User: What surface does this antibody Fv cover on its target, an EfeO-type cupredoxin-like domain-containing protein from Azospirillum?

Target sequence: MSAAASPTLAGDDPSFIIEFNDGTMSPQRLEVPADTRFELRLVNKGRTPAEFESLPLRKEKVLAPESESFMVIKGLDPGEYPFFDDFHPEAPPAVLVAK

Starting heavy and light chains: VH: EVQLVQSGPEVKKPGASIKVSCRASGYTFTDYAMTWVRQAPGQGLEWMGWIIPLIDYTNSAQKFQGRVTMTTDTSTSTAYMEVRSLRSDDTAVYYCARVKLGFHGLDGLDYWGQGTLVTVSS VL: DIVMTQSPLSLPVTLGQPASISCRSSRGLYAPLRGNGLNWFQQRPGQSPRRLIHNASIRDSGVPDRFSGSGSRTDFTLKISRVEAEDVGVYYCMQAFGEPLTFGQGTKVEIK

A model of the two together, with the target as the first chain:
């Protein structure tokens, strides 16, 4: 497993972190650059599974308890991209803000 | 075509174990969780637990804690559910049923196996 | 655990007449962006359960349009607009909102 602060990918992609913990997601609003490729690191600190799921991004990633992973997001138009944890439907959705 | 084909019926004595298999076909096995549900004669449906092969995660209802083990073999797309220390009140039909992961929301159990009758008698 | 309560438990109906089955949950089943975690199943005599409705109101493929689901949060209804002989069986609601997944007690539909 990679460390909490993963090394920069080859090249200069900015990197952002979303943390899951048994029904919480942090941050609730994550600002990312528009029209820019970036890495999104997903860290599940909880003892239950988690899932990053965003319908407008058409992206999902299932995370085992106490694990981490990442995905690369190709340039987004400016706007808001809600996401949620499908394993914790009681949790309020969070949002990725591209600007 | 999605199919879930379960192992055949069994008769067991109290104290024994039973391992029921559920072979899946027609879909990508690791995109789904596999759920086990049982039904005692003349009774309703009871959720036993589930396994998510993609992340090797299992959880079972508190009632079955310590007695139930769920596993998968992804090379054969087969799920297994074992109940140990069988009692007469474990007599039931045992079903497997799949649950979509991802964009399908809070839905599940769209396809069911044919059921496996397990009879526990002295 | 989320308790699912069905009403009635026994429902004799006349062929061609409507039938209605109620399901109430002990807590709300609505999740923002995803809908209601409520499914309906039919179990014909001697058969495995078959899902009819998911997300409270979305009919599964191949399910006749005489079946419809409605409701939200804690109160849900399955309706059969005109009962046919093949509709005999036990109907279950199930919540998929949280573990453990839980079913209603079942409603036995019979032709009288």
């Amino acid at each position: 497993m990679s460390a909490a602060a993963s090394p920069t990918l080859a090249g200069d992609d900015p990197s952002f972190i979303i943390e899951f913990n048994d029904g919480t997601m942090s941050p609730q609003r994550l600002e990312v650059p528009a029209d820019t490729r970036f890495e999104l690191r997903l860290v599940n600190k909880g003892r239950t599974p988690a899932e990053f799921e965003s319908l407008p991004l058409r992206k999902e990633k299932v995370l085992a308890p106490e694990s981490e992973s990442f995905m690369v997001i190709k340039g987004l138009d400016p706007g808001e991209y809600p996401f949620f944890d499908d394993f914790h439907p009681e949790a309020p959705p969070a949002v990725l803000v591209a600007k | 075509e999605v199919q879930l084909v379960q192992s055949g019926p069994e008769v067991k004595k109290p104290g024994a174990s039973i391992k029921v298999s559920c072979r899946a076909s027609g879909y990508t096995f690791t995109d789904y969780a596999m759920t086990w549900v049982r039904q005692a004669p003349g009774q309703g449906l009871e959720w036993m637990g589930w396994i998510i092969p993609l992340i090797d995660y299992t959880n079972s209802a508190q009632k079955f804690q310590g007695r139930v083990t769920m596993t998968t073999d992804t090379s054969t797309s087969t799920a297994y559910m074992e109940v140990r220390s069988l009692r007469s009140d474990d007599t039931a039909v045992y079903y497997c049923a799949r649950v979509k992961l991802g964009f399908h929301g809070l839905d599940g159990l769209d396809y069911w196996g044919q059921g496996t009758l397990v009879t526990v008698s002295s | 655990d989320i308790v699912m309560t069905q009403s009635p438990l026994s429902l004799p109906v006349t062929l061609g007449q409507p039938a209605s089955i109620s399901c109430r949950s002990s807590r709300g089943l609505y999740a923002p962006l995803r809908g209601n975690g409520l499914n309906w199943f039919q179990q014909r005599p001697g058969q495995s359960p078959r899902r009819l409705i998911h997300n409270a109101s979305i009919r599964d493929s191949g399910v006749p349009d005489r079946f419809s689901g409605s409701g939200s949060r804690t109160d849900f209804t399955l309706k059969i607009s005109r009962v046919e002989a093949e509709d005999v069986g036990v109907y279950y609601c199930m919540q998929a909102f949280g573990e453990p997944l839980t079913f209603g007690q079942g409603t036995k539909v019979e032709i009288k």

Advisor: It covers strands and loops that mix acidic residues, including target E51, E53, D86 and E90, with nonpolar ones, including P49, V62, F84, F87, P89 and P93. Numbering runs sequentially along each chain, without an antibody scheme. All structures and outcomes here are computed predictions, unverified by measurement.

User: Call the best design so far the parent. True or false: with heavy H104R, heavy L106A and light F97E, the binder no longer binds as well as the parent.

Advisor: True, it is predicted to bind far less well. In the parent's CDR-H3, heavy H104 grazes target E53 and heavy L106 grazes D86, while light F97 in CDR-L3 rests against P89 and E90. The variant has no reliable placement, and no single swap can be blamed.

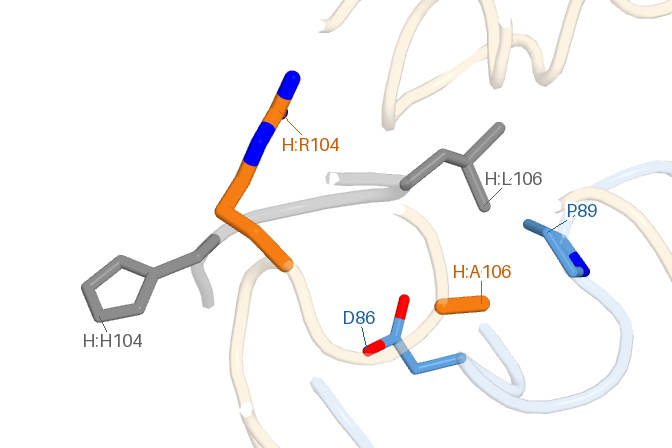
Heavy H104R and L106A near target D86 and P89, with old side chains gray, new ones orange and target residues blue. Only one of the repeated predictions is pictured each time, with dashes for its possible hydrogen bonds; the text goes by what most predictions agree on, which may be fewer bonds.

User: Could light R34M give a tighter hold?

Advisor: No, the predicted hold is looser. Light R34, in CDR-L1, lies against target F84, D86 and P89, hydrogen-bonds to the D85 and P89 backbone, and forms a salt bridge with D86. Methionine leaves the pose uncertain, probably because it offers length without those polar bonds.

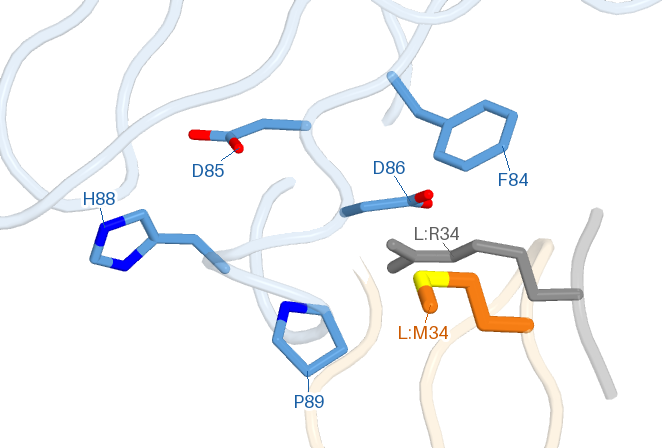
Light R34M beside target F84, D85, D86 and P89.

User: How would you characterise the impact of heavy I55M on the bound state?

Advisor: The modelled bound state is destabilised. Heavy I55, in CDR-H2, nestles among target P49, V62, L63 and A64. With methionine, no dependable arrangement emerges. Both are nonpolar, so this patch may prefer a compact, branched side chain to a long, flexible one.

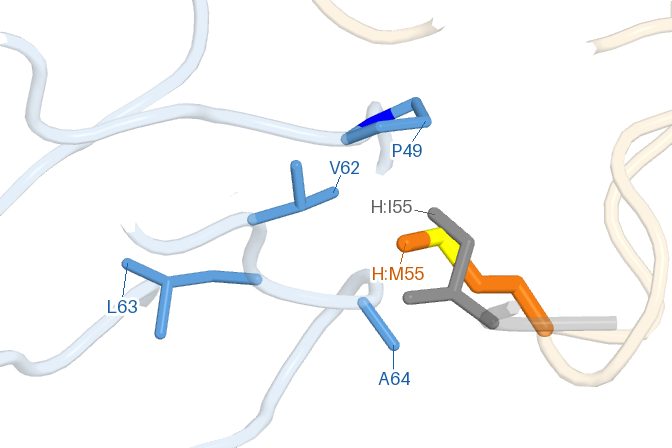
Heavy I55M with target P49, V62, L63 and A64.

User: What's the binding outcome of heavy G102D?

Advisor: No meaningful shift is predicted, so the parent stays. The backbone hydrogen bond from heavy G102 in CDR-H3 to target E51 disappears, and the aspartate only skims E53, E60 and D86. Light R34 gains a bond to the D86 backbone, which may compensate.

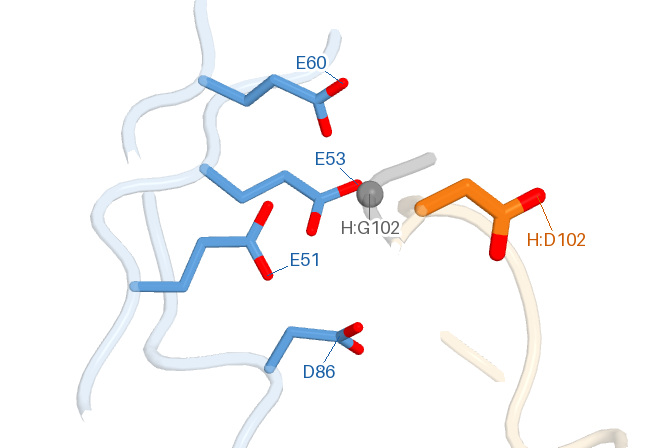
Heavy G102D among target E51, E53, E60 and D86.

User: True or false: heavy Y57V, heavy F103W and light R34Y together weaken binding.

Advisor: True, and the predicted drop is large. In the parent, heavy Y57 in CDR-H2 covers target P49 and P65, heavy F103 in CDR-H3 meets E53 and L55, and light R34 pairs with D86. All three sites change at once and the pose becomes unreliable, so their effects cannot be separated.

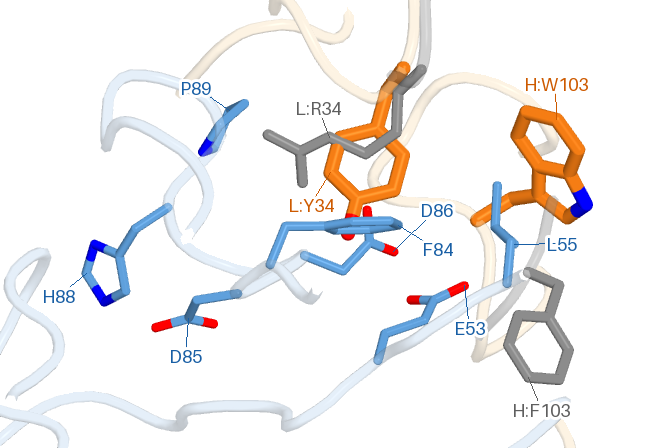
Heavy F103W and light R34Y, overlaid on the parent's pose, near target E53, L55, F84 and D86.

User: Could heavy I55V tighten the hold?

Advisor: No, the predicted hold stays similar, and the swap is not kept. Valine loses target L63 but still reaches P49, V62 and A64. Since it branches close to the backbone like isoleucine, this supports the idea that shape is what methionine lacks.

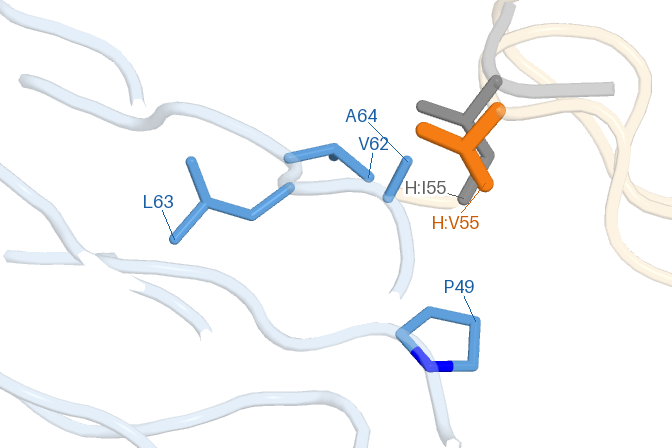
Heavy I55V with target P49, V62, L63 and A64.

User: What does light P32I do to the bound state?

Advisor: It strongly destabilises it in the model. Light P32 sits against target P93, and with isoleucine the binder finds no convincing position. Proline restricts the backbone, so it may also shape CDR-L1 for the contacts made by its neighbours.

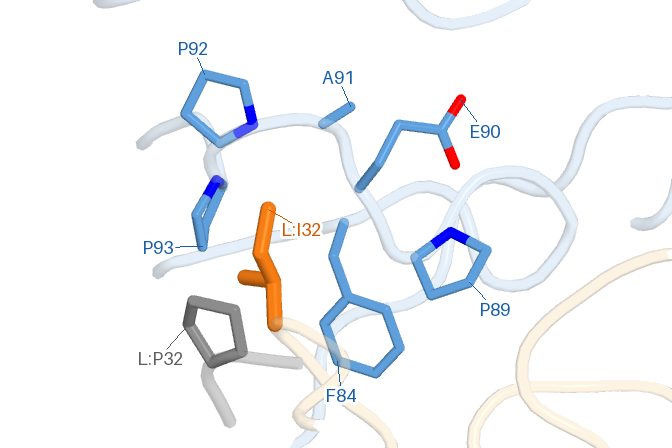
Light P32I, overlaid on the parent's pose, near target F84, P89 and P93.

User: What's the outcome of heavy F103H?

Advisor: A predicted improvement, making this the new parent. Phenylalanine touches target E53 and L55 and hydrogen-bonds to E53 through its backbone. Histidine merely brushes D86, while light R34 gains a bond to the D86 backbone. These contacts don't readily explain the gain, though a smaller, polar ring may suit the acidic surroundings.

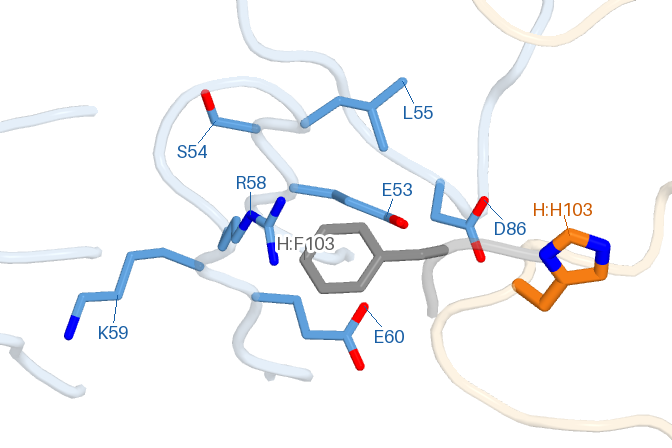
Heavy F103H near target E53, L55, E60 and D86.

User: True or false: with heavy I52L, heavy G105R and light L33A, the binder falls short of this parent.

Advisor: True, it is expected to bind less well. Heavy L52 in CDR-H2 keeps isoleucine's contact with target F87, and heavy R105 in CDR-H3 only grazes D86, as glycine does. Light A33 keeps F84 but loses P93. Elsewhere, heavy W50 leaves F87, light P32 leaves P93 and light R34 leaves F84. Thinner nonpolar packing may be the cost, but no swap is isolated.

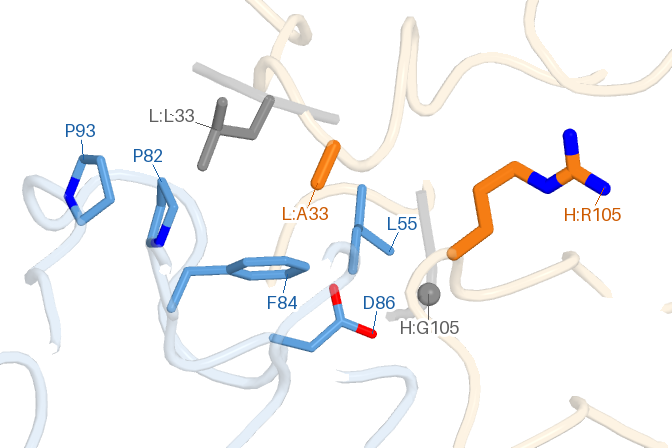
Light L33A and heavy G105R with target F84, D86 and P93.

User: Could light R34Y alone give a tighter hold?

Advisor: No, the computed hold is far looser. Arginine lies along target F84 and P89 and binds both the side chain and backbone of D86. Tyrosine yields no trustworthy pose. Its rigid ring probably cannot bring a hydrogen-bonding group to D86 as a slender, flexible side chain can.

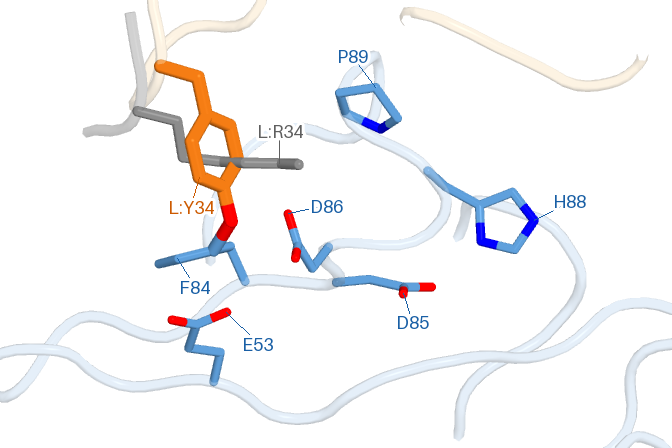
Light R34Y beside target F84, D85, D86 and P89.

User: How do heavy L101I, heavy G102L and light F97Q affect the bound state?

Advisor: It is predicted to be essentially unaltered, so the parent stands. In CDR-H3, heavy I101 and L102 turn glancing contacts into firmer ones with target F87 and E60, respectively. Heavy H103 gains a backbone bond to E60, and heavy H104 bonds to E53 and meets L55. Light Q97 keeps P89 but loses E90. Gains and losses may cancel.

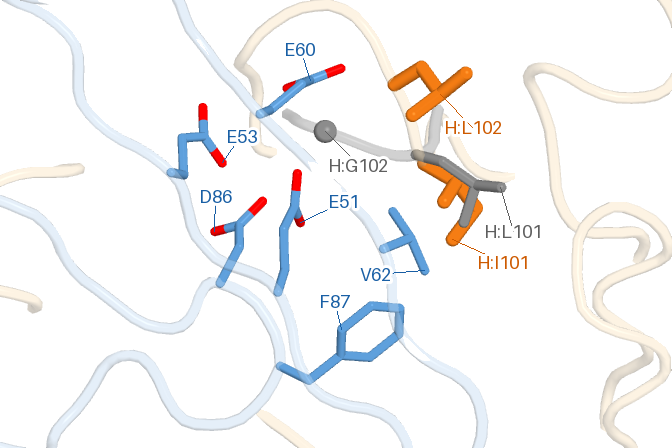
Heavy L101I and G102L near target E53, E60 and F87.

User: What's the binding outcome of heavy L54W?

Advisor: A large predicted reduction. Heavy L54 in CDR-H2 leans on target V62, and tryptophan leaves the binder without a well-defined position. A small nonpolar contact like this probably has no room for a double ring.

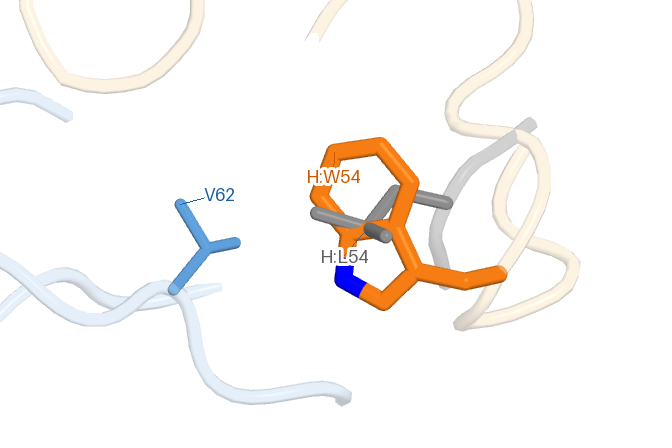
Heavy L54W beside target V62.

User: True or false: heavy W50Q, I55V and L101F leave the binder weaker than the parent.

Advisor: False; it is predicted to bind about as well, though it does not replace the parent. Heavy Q50 in CDR-H2 gives up tryptophan's contact with target F87, and heavy V55 retains only A64. Heavy F101 now reaches V62, which leucine does not, perhaps making up for those losses.

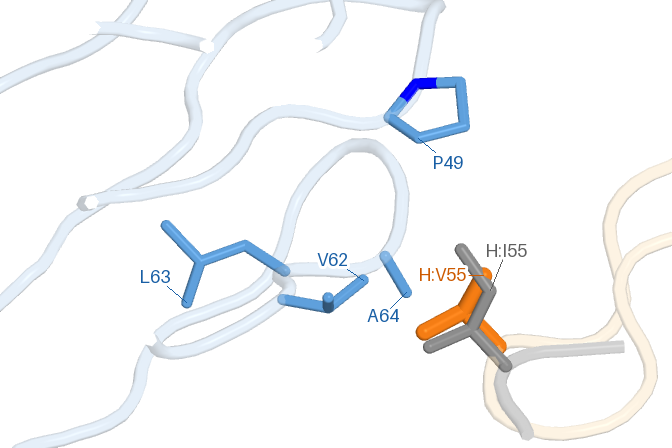
Heavy I55V with target P49, V62, L63 and A64.

User: Could heavy Y57F, light R34Y and light F97W strengthen the hold?

Advisor: No, a much looser hold is predicted. The parent has heavy Y57 on target P49 and P65, light R34 bonded to D86, and light F97 on P89 and E90. The variant cannot be placed with any certainty. Light R34Y does that alone, so little can be learned about the other two swaps.

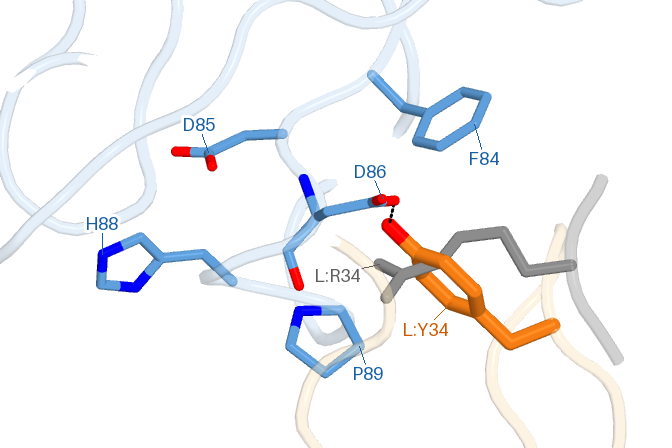
Light R34Y near target F84, D86 and P89.

User: How would you characterise the impact of heavy Y57L?

Advisor: The modelled bound state is greatly destabilised. Heavy Y57 spans target P49 and P65, and leucine gives no settled pose. Aromatic faces stack well against proline rings, and a shorter aliphatic side chain probably cannot cover both.

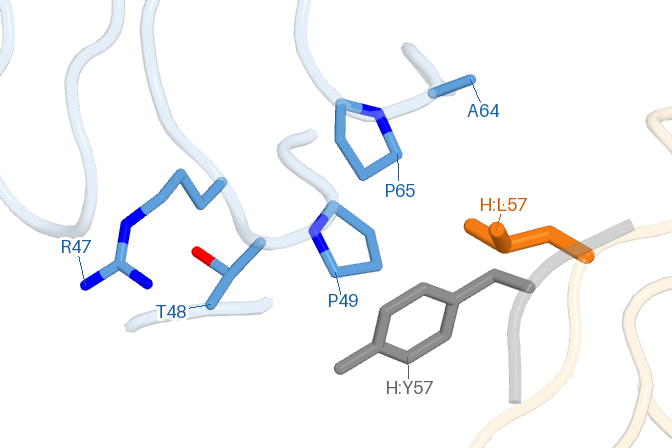
Heavy Y57L near target P49, A64 and P65.

User: What's the outcome of heavy G105R by itself?

Advisor: An improvement in predicted binding, and it joins heavy F103H in the parent. Where glycine scarcely reaches target D86, arginine forms a salt bridge with it, hydrogen-bonds to its backbone and lies against F87. Heavy H103 now bonds to E53, while light R34 gives up contact with D86. Arginine seems well matched to an acid beside an aromatic ring, so the earlier setback probably arises from combining it with heavy I52L and light L33A.

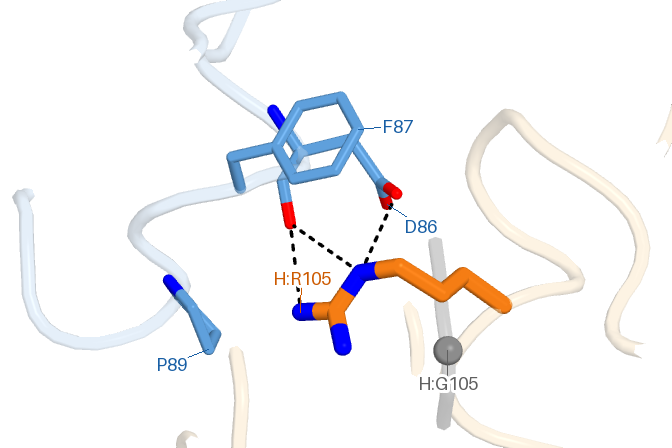
Heavy G105R with target D86, F87 and P89.

User: True or false: with light F97E alone, the binder no longer matches the parent.

Advisor: True, predicted binding is far weaker. Phenylalanine covers target P89 and E90, whereas glutamate hardly meets P89. Heavy H103 also loses side-chain contact with E53 and L55, although light R34 returns to D86. Neutral glutamine is tolerated here in combination, which suggests that negative charge near E90 matters beyond the loss of the ring.

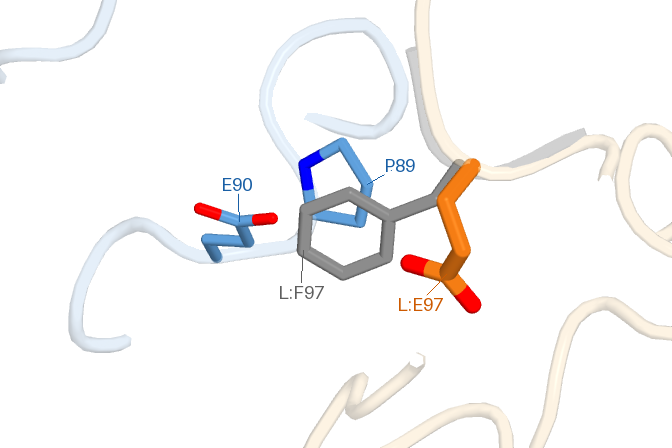
Light F97E beside target P89 and E90.

User: Could heavy K100P, heavy H104T and light R34Q give a tighter hold?

Advisor: Yes, the predicted hold is tighter, and all three are kept. Light Q34 preserves arginine's contacts with target F84 and P89, trading a bond to the D85 backbone for one to D86. Heavy T104 also hydrogen-bonds to D86, where histidine has no lasting contact. Heavy position 100 stays clear of the target, though proline may stiffen CDR-H3.

Heavy R105 adds bonds through its own backbone to D86 and to the backbone of F87, while heavy G102 loses E51 and heavy H103 loosens from E53. The network around D86 plausibly explains the gain, but no swap earns individual credit.

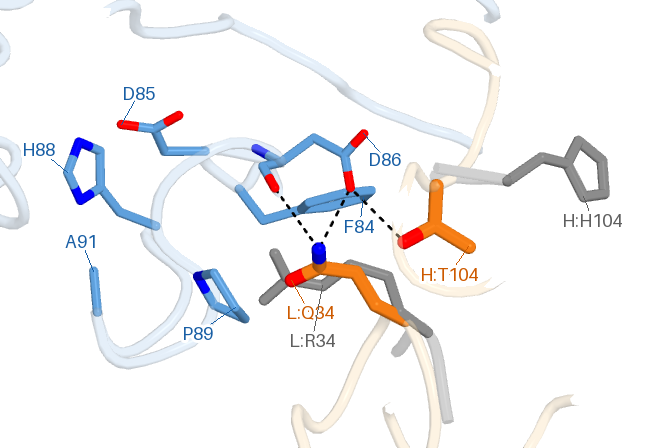
Light R34Q and heavy H104T around target F84, D86 and P89.

User: Which design is best overall?

Advisor: That last variant, with heavy K100P, F103H, H104T and G105R and light R34Q. It is predicted to bind far better than the start, with a confidently modelled interface.

Its sequences are: VH: EVQLVQSGPEVKKPGASIKVSCRASGYTFTDYAMTWVRQAPGQGLEWMGWIIPLIDYTNSAQKFQGRVTMTTDTSTSTAYMEVRSLRSDDTAVYYCARVPLGHTRLDGLDYWGQGTLVTVSS VL: DIVMTQSPLSLPVTLGQPASISCRSSRGLYAPLQGNGLNWFQQRPGQSPRRLIHNASIRDSGVPDRFSGSGSRTDFTLKISRVEAEDVGVYYCMQAFGEPLTFGQGTKVEIK

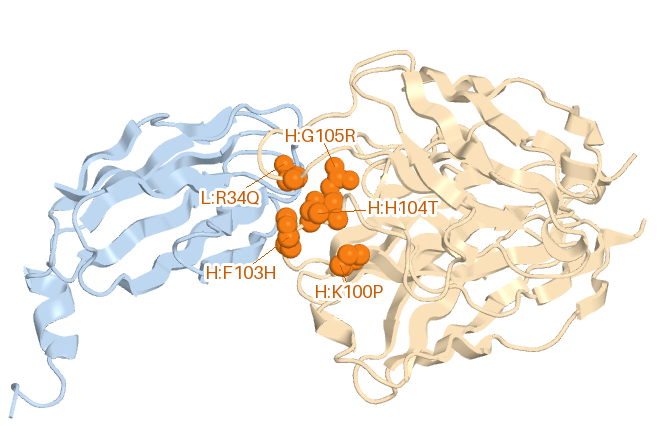
The final complex, with the target pale blue, the binder pale orange and side chains that differ from the start as orange spheres.

User: What does this target want from a binder?

Advisor: The predictions favor hydrogen-bond donors around target D86, flanked by well-fitted nonpolar contacts. That means arginine at heavy 105, threonine at heavy 104 and a slender polar side chain at light 34, either arginine or glutamine, though the threonine and glutamine appear only together. Near E53, histidine is preferred to phenylalanine at heavy 103.

On one flank, they favor leucine at heavy 54 against target V62, isoleucine or valine at heavy 55, and tyrosine at heavy 57 over P49 and P65. On the other, light P32, L33 and F97 cover target F84, P89, E90 and P93. Heavy 50, 101 and 102 appear more forgiving.

The predictions argue against extra bulk at heavy 54, methionine at heavy 55, leucine at heavy 57, isoleucine in place of light P32, methionine or tyrosine at light 34, and a negative charge at light 97.